# Substitutions in a nanobody designed against a DUF4160 protein

The target is a bacterial DUF4160 domain-containing protein, possibly one domain of a longer chain.

Target sequence: MPTVHREDGFNVIIYPNDHLPSHVHVIKGGGQVIIKLGSETEPPSLSQVYGDISNKEVVKALKIVATHQLKLITAWRTIHG

Starting nanobody: EVQLVESGGGVVQPGGSLRLSCAASGFTISRNILYWYRQAAGIERELIASIFSKDDTDYVDSVKGRFTISRDNSENTMYLQMNSLRAEDTGLYYCAASIRLSGNEREFKTYWGQGTLVTVSS

The predicted pose of the binder on its target:
Amino acid sequence: MPTVHREDGFNVIIYPNDHLPSHVHVIKGGGQVIIKLGSETEPPSLSQVYGDISNKEVVKALKIVATHQLKLITAWRTIHG
Amino acid sequence: EVQLVESGGGVVQPGGSLRLSCAASGFTISRNILYWYRQAAGIERELIASIFSKDDTDYVDSVKGRFTISRDNSENTMYLQMNSLRAEDTGLYYCAASIRLSGNEREFKTYWGQGTLVTVSS
């Protein structure tokens, strides 16, 4: 798994063969949140939720991605090219 | 159709207070995650507060203790009470909702209001 960021038990992953729009997979315990990364002018937004994950954990995943949005967009561009 | 309409923005001096409203239509706010975002000039839109229920609220550190998110399910309206306002709170304030797509328990769409301007200046 190509983890690009870890925080508070959340693993943020960019898969090499994923397609636009730019997004990350955030895994916490038995759950997964897919978050669209947005852009320099558009914030990240919730796309999909799988498995055992609470609303508090979903919001925290969104906050983590938003805090590191530029890093994650850069990582997406580096991986996908 | 889903709509979110912000109101209550204005000009206020540092230390002052404003109350923003977000009137929702086309969905029931009690079953959805609602958010307040803000955007200062030259900066990307940032999440500042969220609410799922009366006891399930969250804030970023920069507004914690000064801002209170709440909702009135009978009016289908979310609020942001902003106290002890500072110059750095100046910006365009948006409400947003993540709403589960019909027929898909896993997929969400995020809807945005058009924003209401808050200016904190002396």
């Amino acid at each position: 798994m190509p983890t690009v960021h870890r925080e508070d038990g959340f693993n943020v992953i960019i898969y090499p063969n994923d397609h636009l729009p730019s997004h990350v997979h955030v895994i916490k315990g038995g759950g997964q949140v897919i978050i669209k990364l947005g852009s320099e002018t558009e914030p990240p937004s919730l796309s999909q939720v799988y498995g055992d994950i609470s609303n508090k954990e979903v919001v925290k995943a969104l906050k983590i991605v938003a805090t590191h949005q530029l890093k994650l967009i850069t990582a997406w561009r580096t991986i996908h090219g | 159709e889903v709509q979110l309409v912000e109101s209550g923005g204005g000009v206020v001096q540092p230390g002052g207070s404003l109350r923003l409203s977000c009137a929702a239509s086309g969905f029931t706010i009690s079953r959805n995650i609602l958010y307040w975002y803000r955007q200062a000039a030259g900066i990307e839109r940032e999440l500042i507060a969220s609410i799922f229920s009366k006891d399930d609220t969250d804030y970023v550190d920069s507004v914690k203790g000064r801002f209170t998110i709440s909702r009135d399910n009978s009016e289908n309206t979310m609020y942001l009470q902003m106290n002890s306002l500072r110059a750095e709170d100046t910006g365009l304030y948006y409400c947003a909702a993540s709403i589960r797509l019909s027929g898909n328990e896993r997929e969400f769409k995020t809807y945005w209001g058009q924003g209401t301007l808050v200016t904190v200046s002396s």

The site on the target centres on a strand from S45 to Y50, the preceding loop around P43, and a helix face from N55 to K63. All structures and binding effects described here are predictions, and none has been measured.

Numbering is sequential along each chain, not by an antibody scheme. Every substitution is in the nanobody, and each mutant is made from and compared with the baseline, the best design so far.

1. What does F108→Y do in CDR3, where phenylalanine lies against target L46 and V49 and pairs backbones with S47? Result: The mutant scores level with the baseline, and F108 stays. Tyrosine keeps these contacts and also touches target S47, while binder Y59 gains a backbone hydrogen bond to target K63. The shared ring probably does the work.

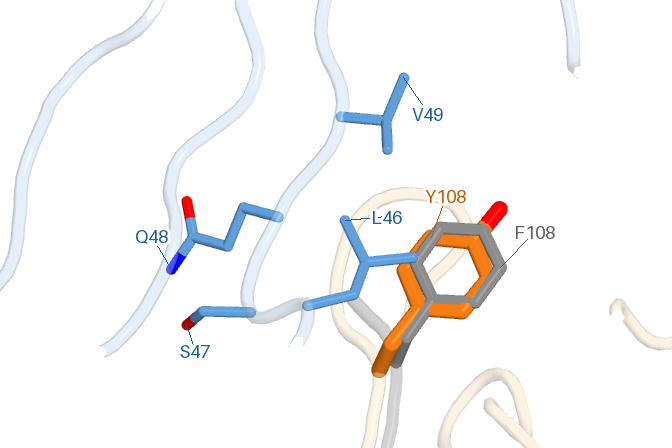
F108→Y beside target L46 to V49, with the old side chain gray, the new one orange and target residues blue. In every panel, a dashed line is a polar contact in that particular model; only those that persist from model to model count as bonds in the text.

2. How does T110→N fare in CDR3, where threonine only grazes target S45 and L46? Result: It scores above the baseline and is carried forward. Asparagine rests on S45 and hydrogen-bonds to the L46 backbone, so longer reach may help. In CDR2, F52 gains target K56 and V59, S53 hydrogen-bonds to target N55, and D56 leaves K56.

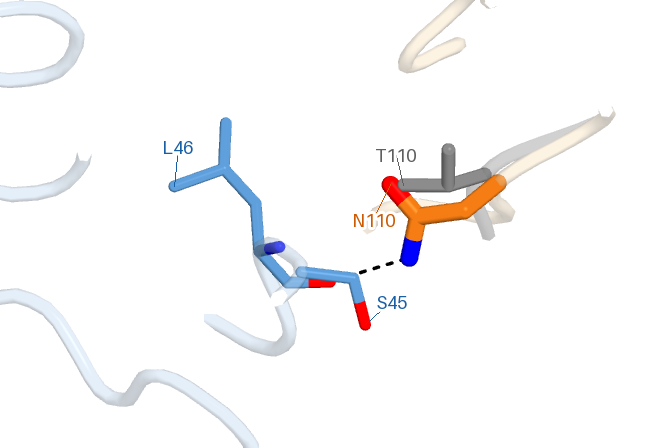
T110→N beside target S45 and L46.

3. What follows from S98→N, at a CDR3 serine that touches target L46? Result: This mutant scores far below the baseline. It cannot be placed reliably on the target, so its contacts are unknown. The larger side chain may not fit beside L46.

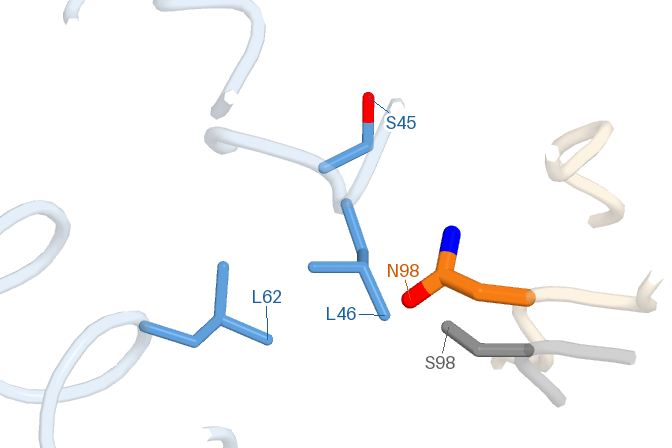
S98→N with target S45, L46 and L62.

4. What about I33→V, which shortens a CDR1 side chain resting on target V59? Result: Valine scores below the baseline. The nanobody shifts, V33 meets target L46 instead, and binder S53 loses its hydrogen bond to target N55. Isoleucine's extra carbon probably helps seat the binder against the helix.

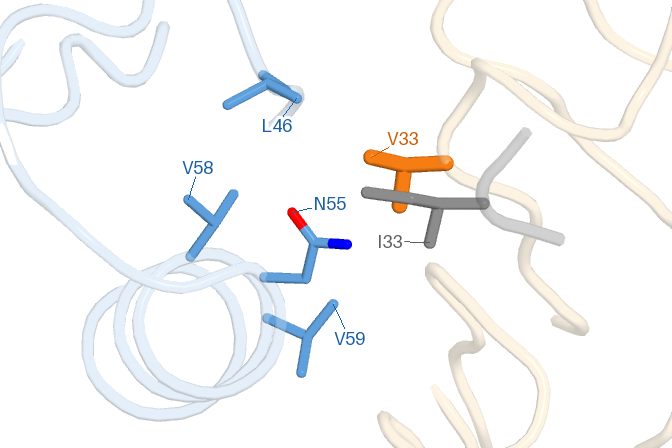
I33→V with target L46, N55, V58 and V59.

5. How do I33→M, D58→Q, R106→H and F108→H act together? In the baseline, I33 touches target V59, D58 forms a salt bridge with target K63, and R106 and F108 lie along the target strand, pairing backbones with V49 and S47. Result: The combination scores far below the baseline. No dependable arrangement of the complex emerges, and no single substitution can be blamed.

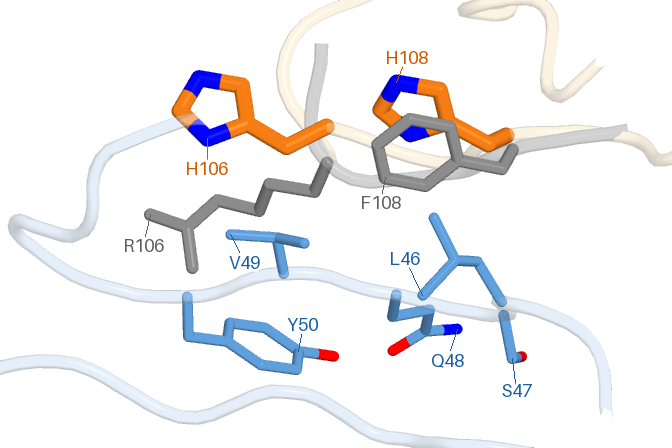
F108→H and R106→H, laid onto the earlier design's pose, beside target L46 to Y50.

6. What happens with S98→D, which replaces the serine against target L46 with an acid? Result: It scores below the baseline. Aspartate still touches L46, but binder N110 loses its hydrogen bond to that residue's backbone. Since neutral asparagine fares worse still, size is a likelier problem than charge alone.

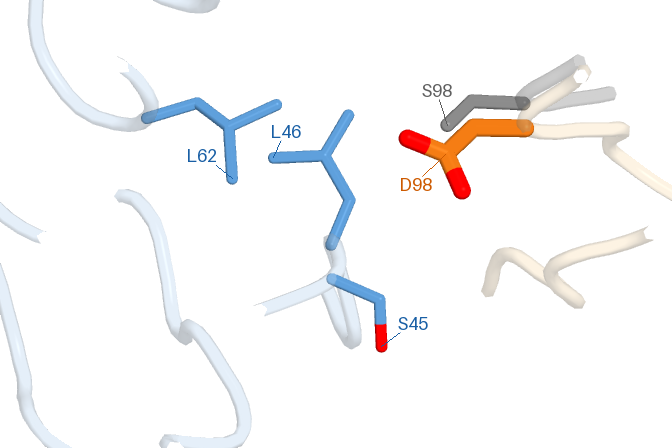
S98→D with target S45, L46 and L62.

7. What does the charge reversal R106→D do in CDR3, where arginine pairs backbones with target V49 and leans on Y50? Result: The mutant scores below the baseline. Both local contacts survive, but F52 loses target K56 and V59, S53 loses its bond to target N55, and D56 returns to K56. Negative charge may suit this position poorly, though the local contacts do not show why.

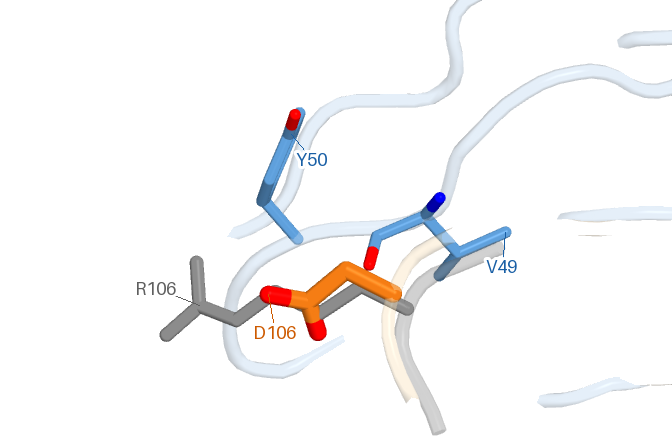
R106→D beside target V49 and Y50.

8. How does R100→T fare, at a CDR3 arginine that just brushes target N55? Result: It scores about the same, so R100 stays. Threonine makes no lasting target contact, and binder R106 adds a hydrogen bond to the target V49 backbone. Position 100 seems to contribute little in this baseline.

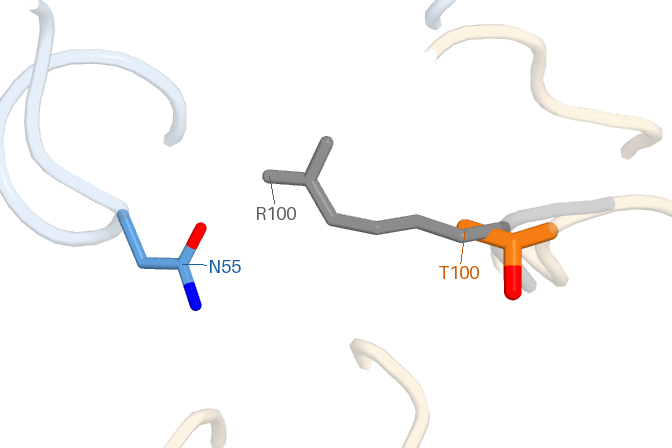
R100→T near target N55.

9. What comes of R106→K, which keeps a positive charge at the contact with target V49 and Y50? Result: Lysine scores on a par with the baseline and is not kept. The backbone pairing and the Y50 contact persist, suggesting that neither needs arginine's guanidinium group.

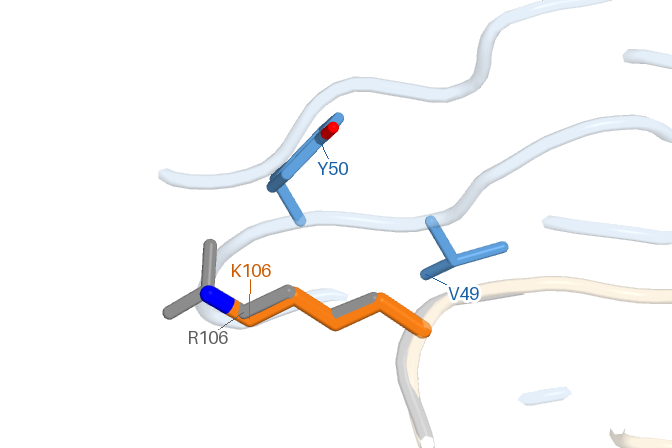
R106→K beside target V49 and Y50.

10. What does D58→Y do in CDR2, where aspartate forms a salt bridge with target K63? Result: Tyrosine scores far below the baseline, and the complex has no trustworthy predicted arrangement. The substitution removes a charge and adds a bulky ring, which may be hard to fit against the helix.

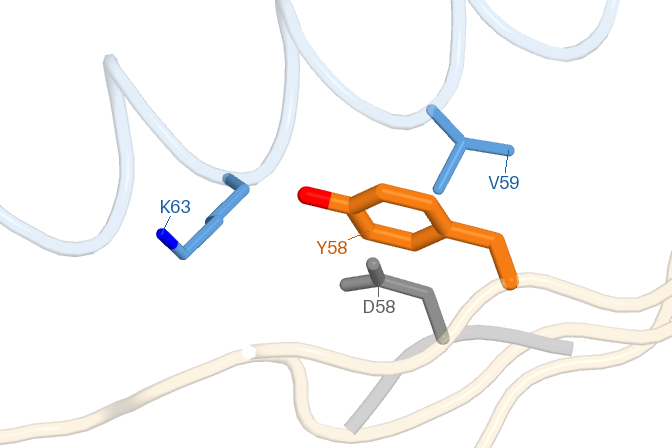
D58→Y with target V59 and K63.

11. What about N110→Q, lengthening the amide that touches target S45 and hydrogen-bonds to the L46 backbone? Result: The mutant scores level with the baseline, which keeps N110. Glutamine holds the S45 contact without the hydrogen bond, and binder T57 gains a backbone bond to target K56. The L46 bond therefore appears dispensable here.

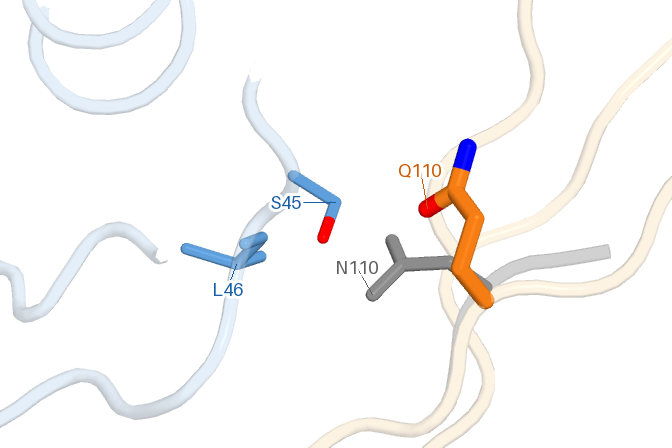
N110→Q beside target S45 and L46.

12. How does R106→N fare, removing the charge from the residue that pairs with target V49 and lies against Y50? Result: It scores above the baseline and replaces it. Both contacts remain. Binder E44 now touches target E40 and D58 nestles against target K63, while E107 loses its hydrogen bond to target Q48. The gain may come from these wider adjustments, as the contacts at 106 do not explain it.

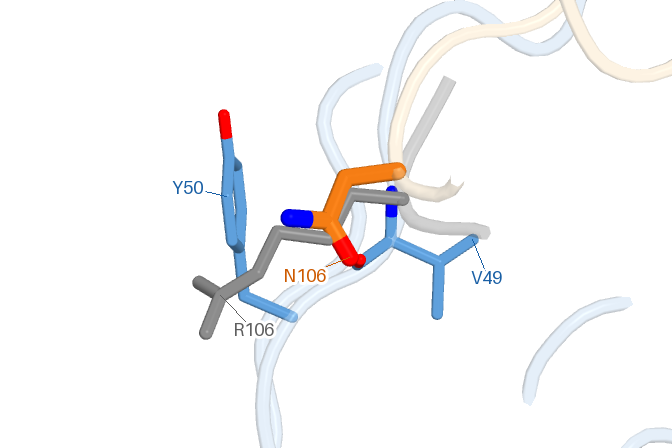
R106→N beside target V49 and Y50.

13. What follows from E107→T, at a CDR3 glutamate lying against target Q48? Result: Threonine scores much like the baseline, and E107 stays. It keeps the contact and adds a hydrogen bond to Q48, but the packing of E44 on target E40 and of D58 on target K63 is lost. These changes may cancel.

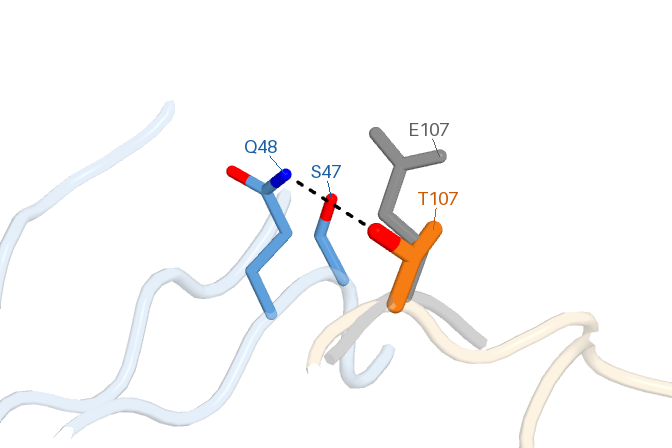
E107→T beside target S47 and Q48.

14. What happens with D58→I, where aspartate both touches target K63 and forms a salt bridge with it? Result: Scoring above the baseline, this mutant is carried forward. Isoleucine settles against target V59 and K60, I33 gains contact with V59, and S98 loses target L46. A compact nonpolar side chain apparently more than repays the salt bridge, which points to size or shape as tyrosine's problem.

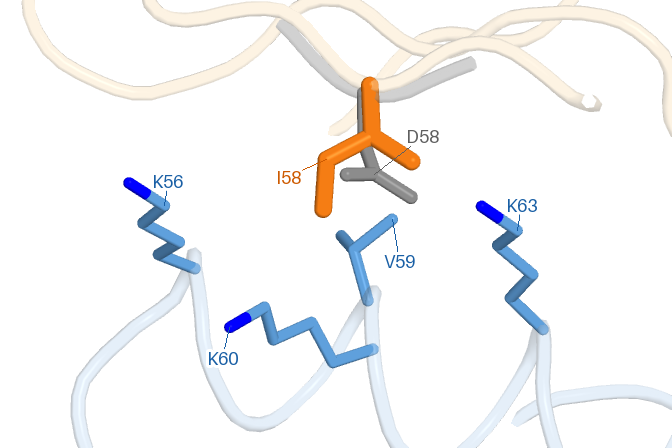
D58→I with target K56, V59, K60 and K63.

15. What does I33→N do, putting an amide where isoleucine meets target V59? Result: It scores below the baseline. The nanobody shifts, and N33 only skims target L46. Binder R45 gains hydrogen bonds to target Q69 and the S39 and E40 backbones, but Y37, F52 and S53 lose target P43, K56 and N55 respectively. As with valine, losing isoleucine's nonpolar fit probably unseats the binder.

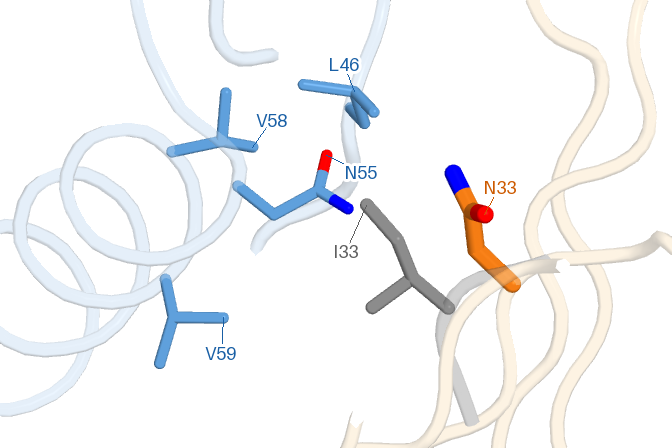
I33→N with target L46, N55, V58 and V59.

16. How do S53→N, S102→P, N106→R and E107→R act together? Beforehand, S53 hydrogen-bonds to target N55, S102 in CDR3 has no stable target contact, N106 engages target V49 and Y50, and E107 touches target Q48. Result: The set scores above the baseline, and all four are kept. N53 and R107 preserve the earlier contacts, and P102 still has none. R106 adds packing against V49, and binder R100 gains a hydrogen bond to N55. Proline may stiffen the loop, but no substitution can be credited alone.

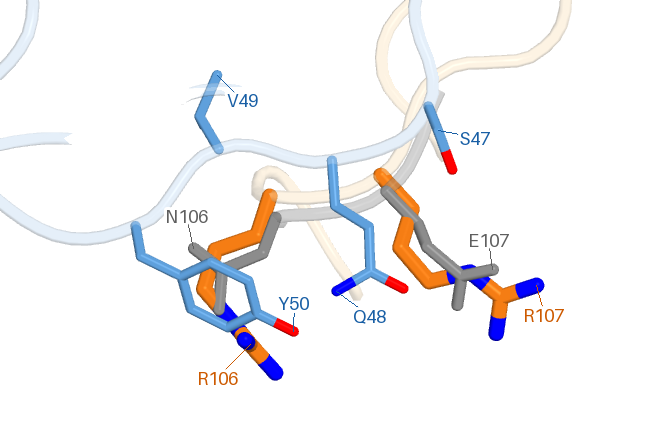
N106→R and E107→R beside target S47 to Y50.

17. What comes of N110→T, restoring the starting residue where asparagine hydrogen-bonds to the target L46 backbone? Result: The mutant scores below the baseline. Threonine scarcely reaches target S45 and L46, and R100 loses its bond to target N55. This agrees with mutants 2 and 11, suggesting that either amide reaches the strand better than threonine.

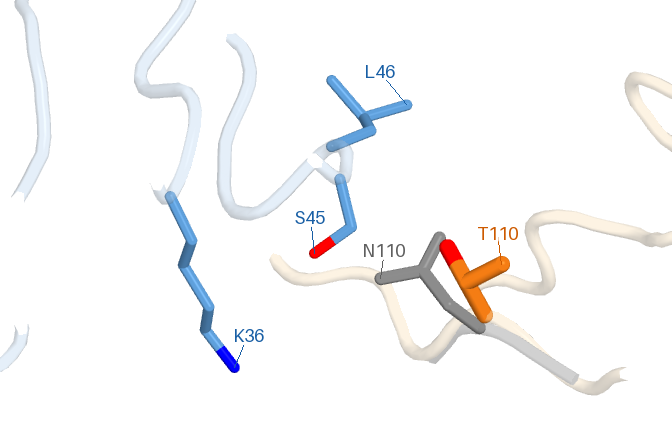
N110→T with target K36, S45 and L46.

18. What about R107→L, at the arginine lying against target Q48? Result: Leucine scores even with the baseline, and R107 stays. It touches Q48 as glutamate, threonine and arginine do, so this contact seems to need no particular charge.

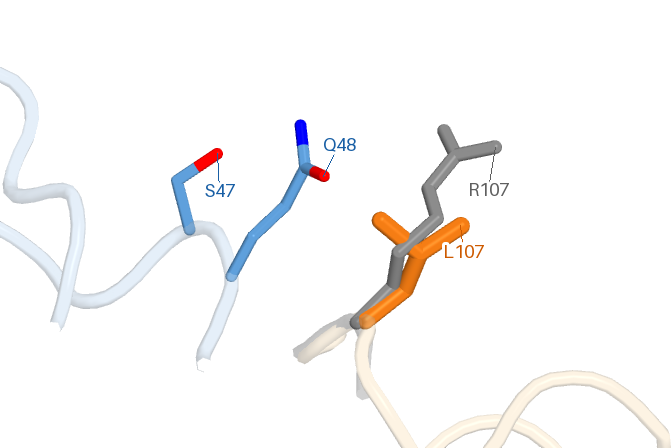
R107→L beside target S47 and Q48.

The best design is mutant 16, which scores far above the start in predicted binding and has a confidently modelled interface. It carries S53→N, D58→I, S102→P, E107→R and T110→N.

Final sequence: EVQLVESGGGVVQPGGSLRLSCAASGFTISRNILYWYRQAAGIERELIASIFNKDDTIYVDSVKGRFTISRDNSENTMYLQMNSLRAEDTGLYYCAASIRLPGNERRFKNYWGQGTLVTVSS

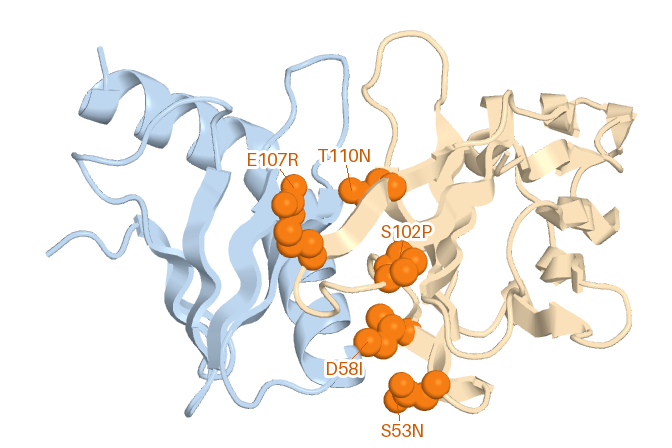
The final complex, with the target pale blue, the binder pale orange and side chains that differ from the start as orange spheres.

What does this target want from a binder? Along the target strand, the predictions favor a CDR3 whose backbone pairs with V49 and S47 through binder positions 106 and 108. They favor phenylalanine or tyrosine at 108, over target L46 and V49, and asparagine or glutamine at 110. Position 106 accepts arginine, lysine or asparagine, with asparagine ahead as a single substitution, and 107 tolerates varied side chains.

On the target helix, they favor nonpolar cover for V59 from binder I33, F52 and I58, with N53 and R100 hydrogen-bonding to target N55. Binder Y37, R45 and W112 surround target P43, and Y35 and L47 meet target L62 and K63, though no mutant tests these binder positions.

The predictions disfavor valine or asparagine at 33, tyrosine at 58, asparagine or aspartate in place of the small S98, aspartate at 106 and threonine at 110.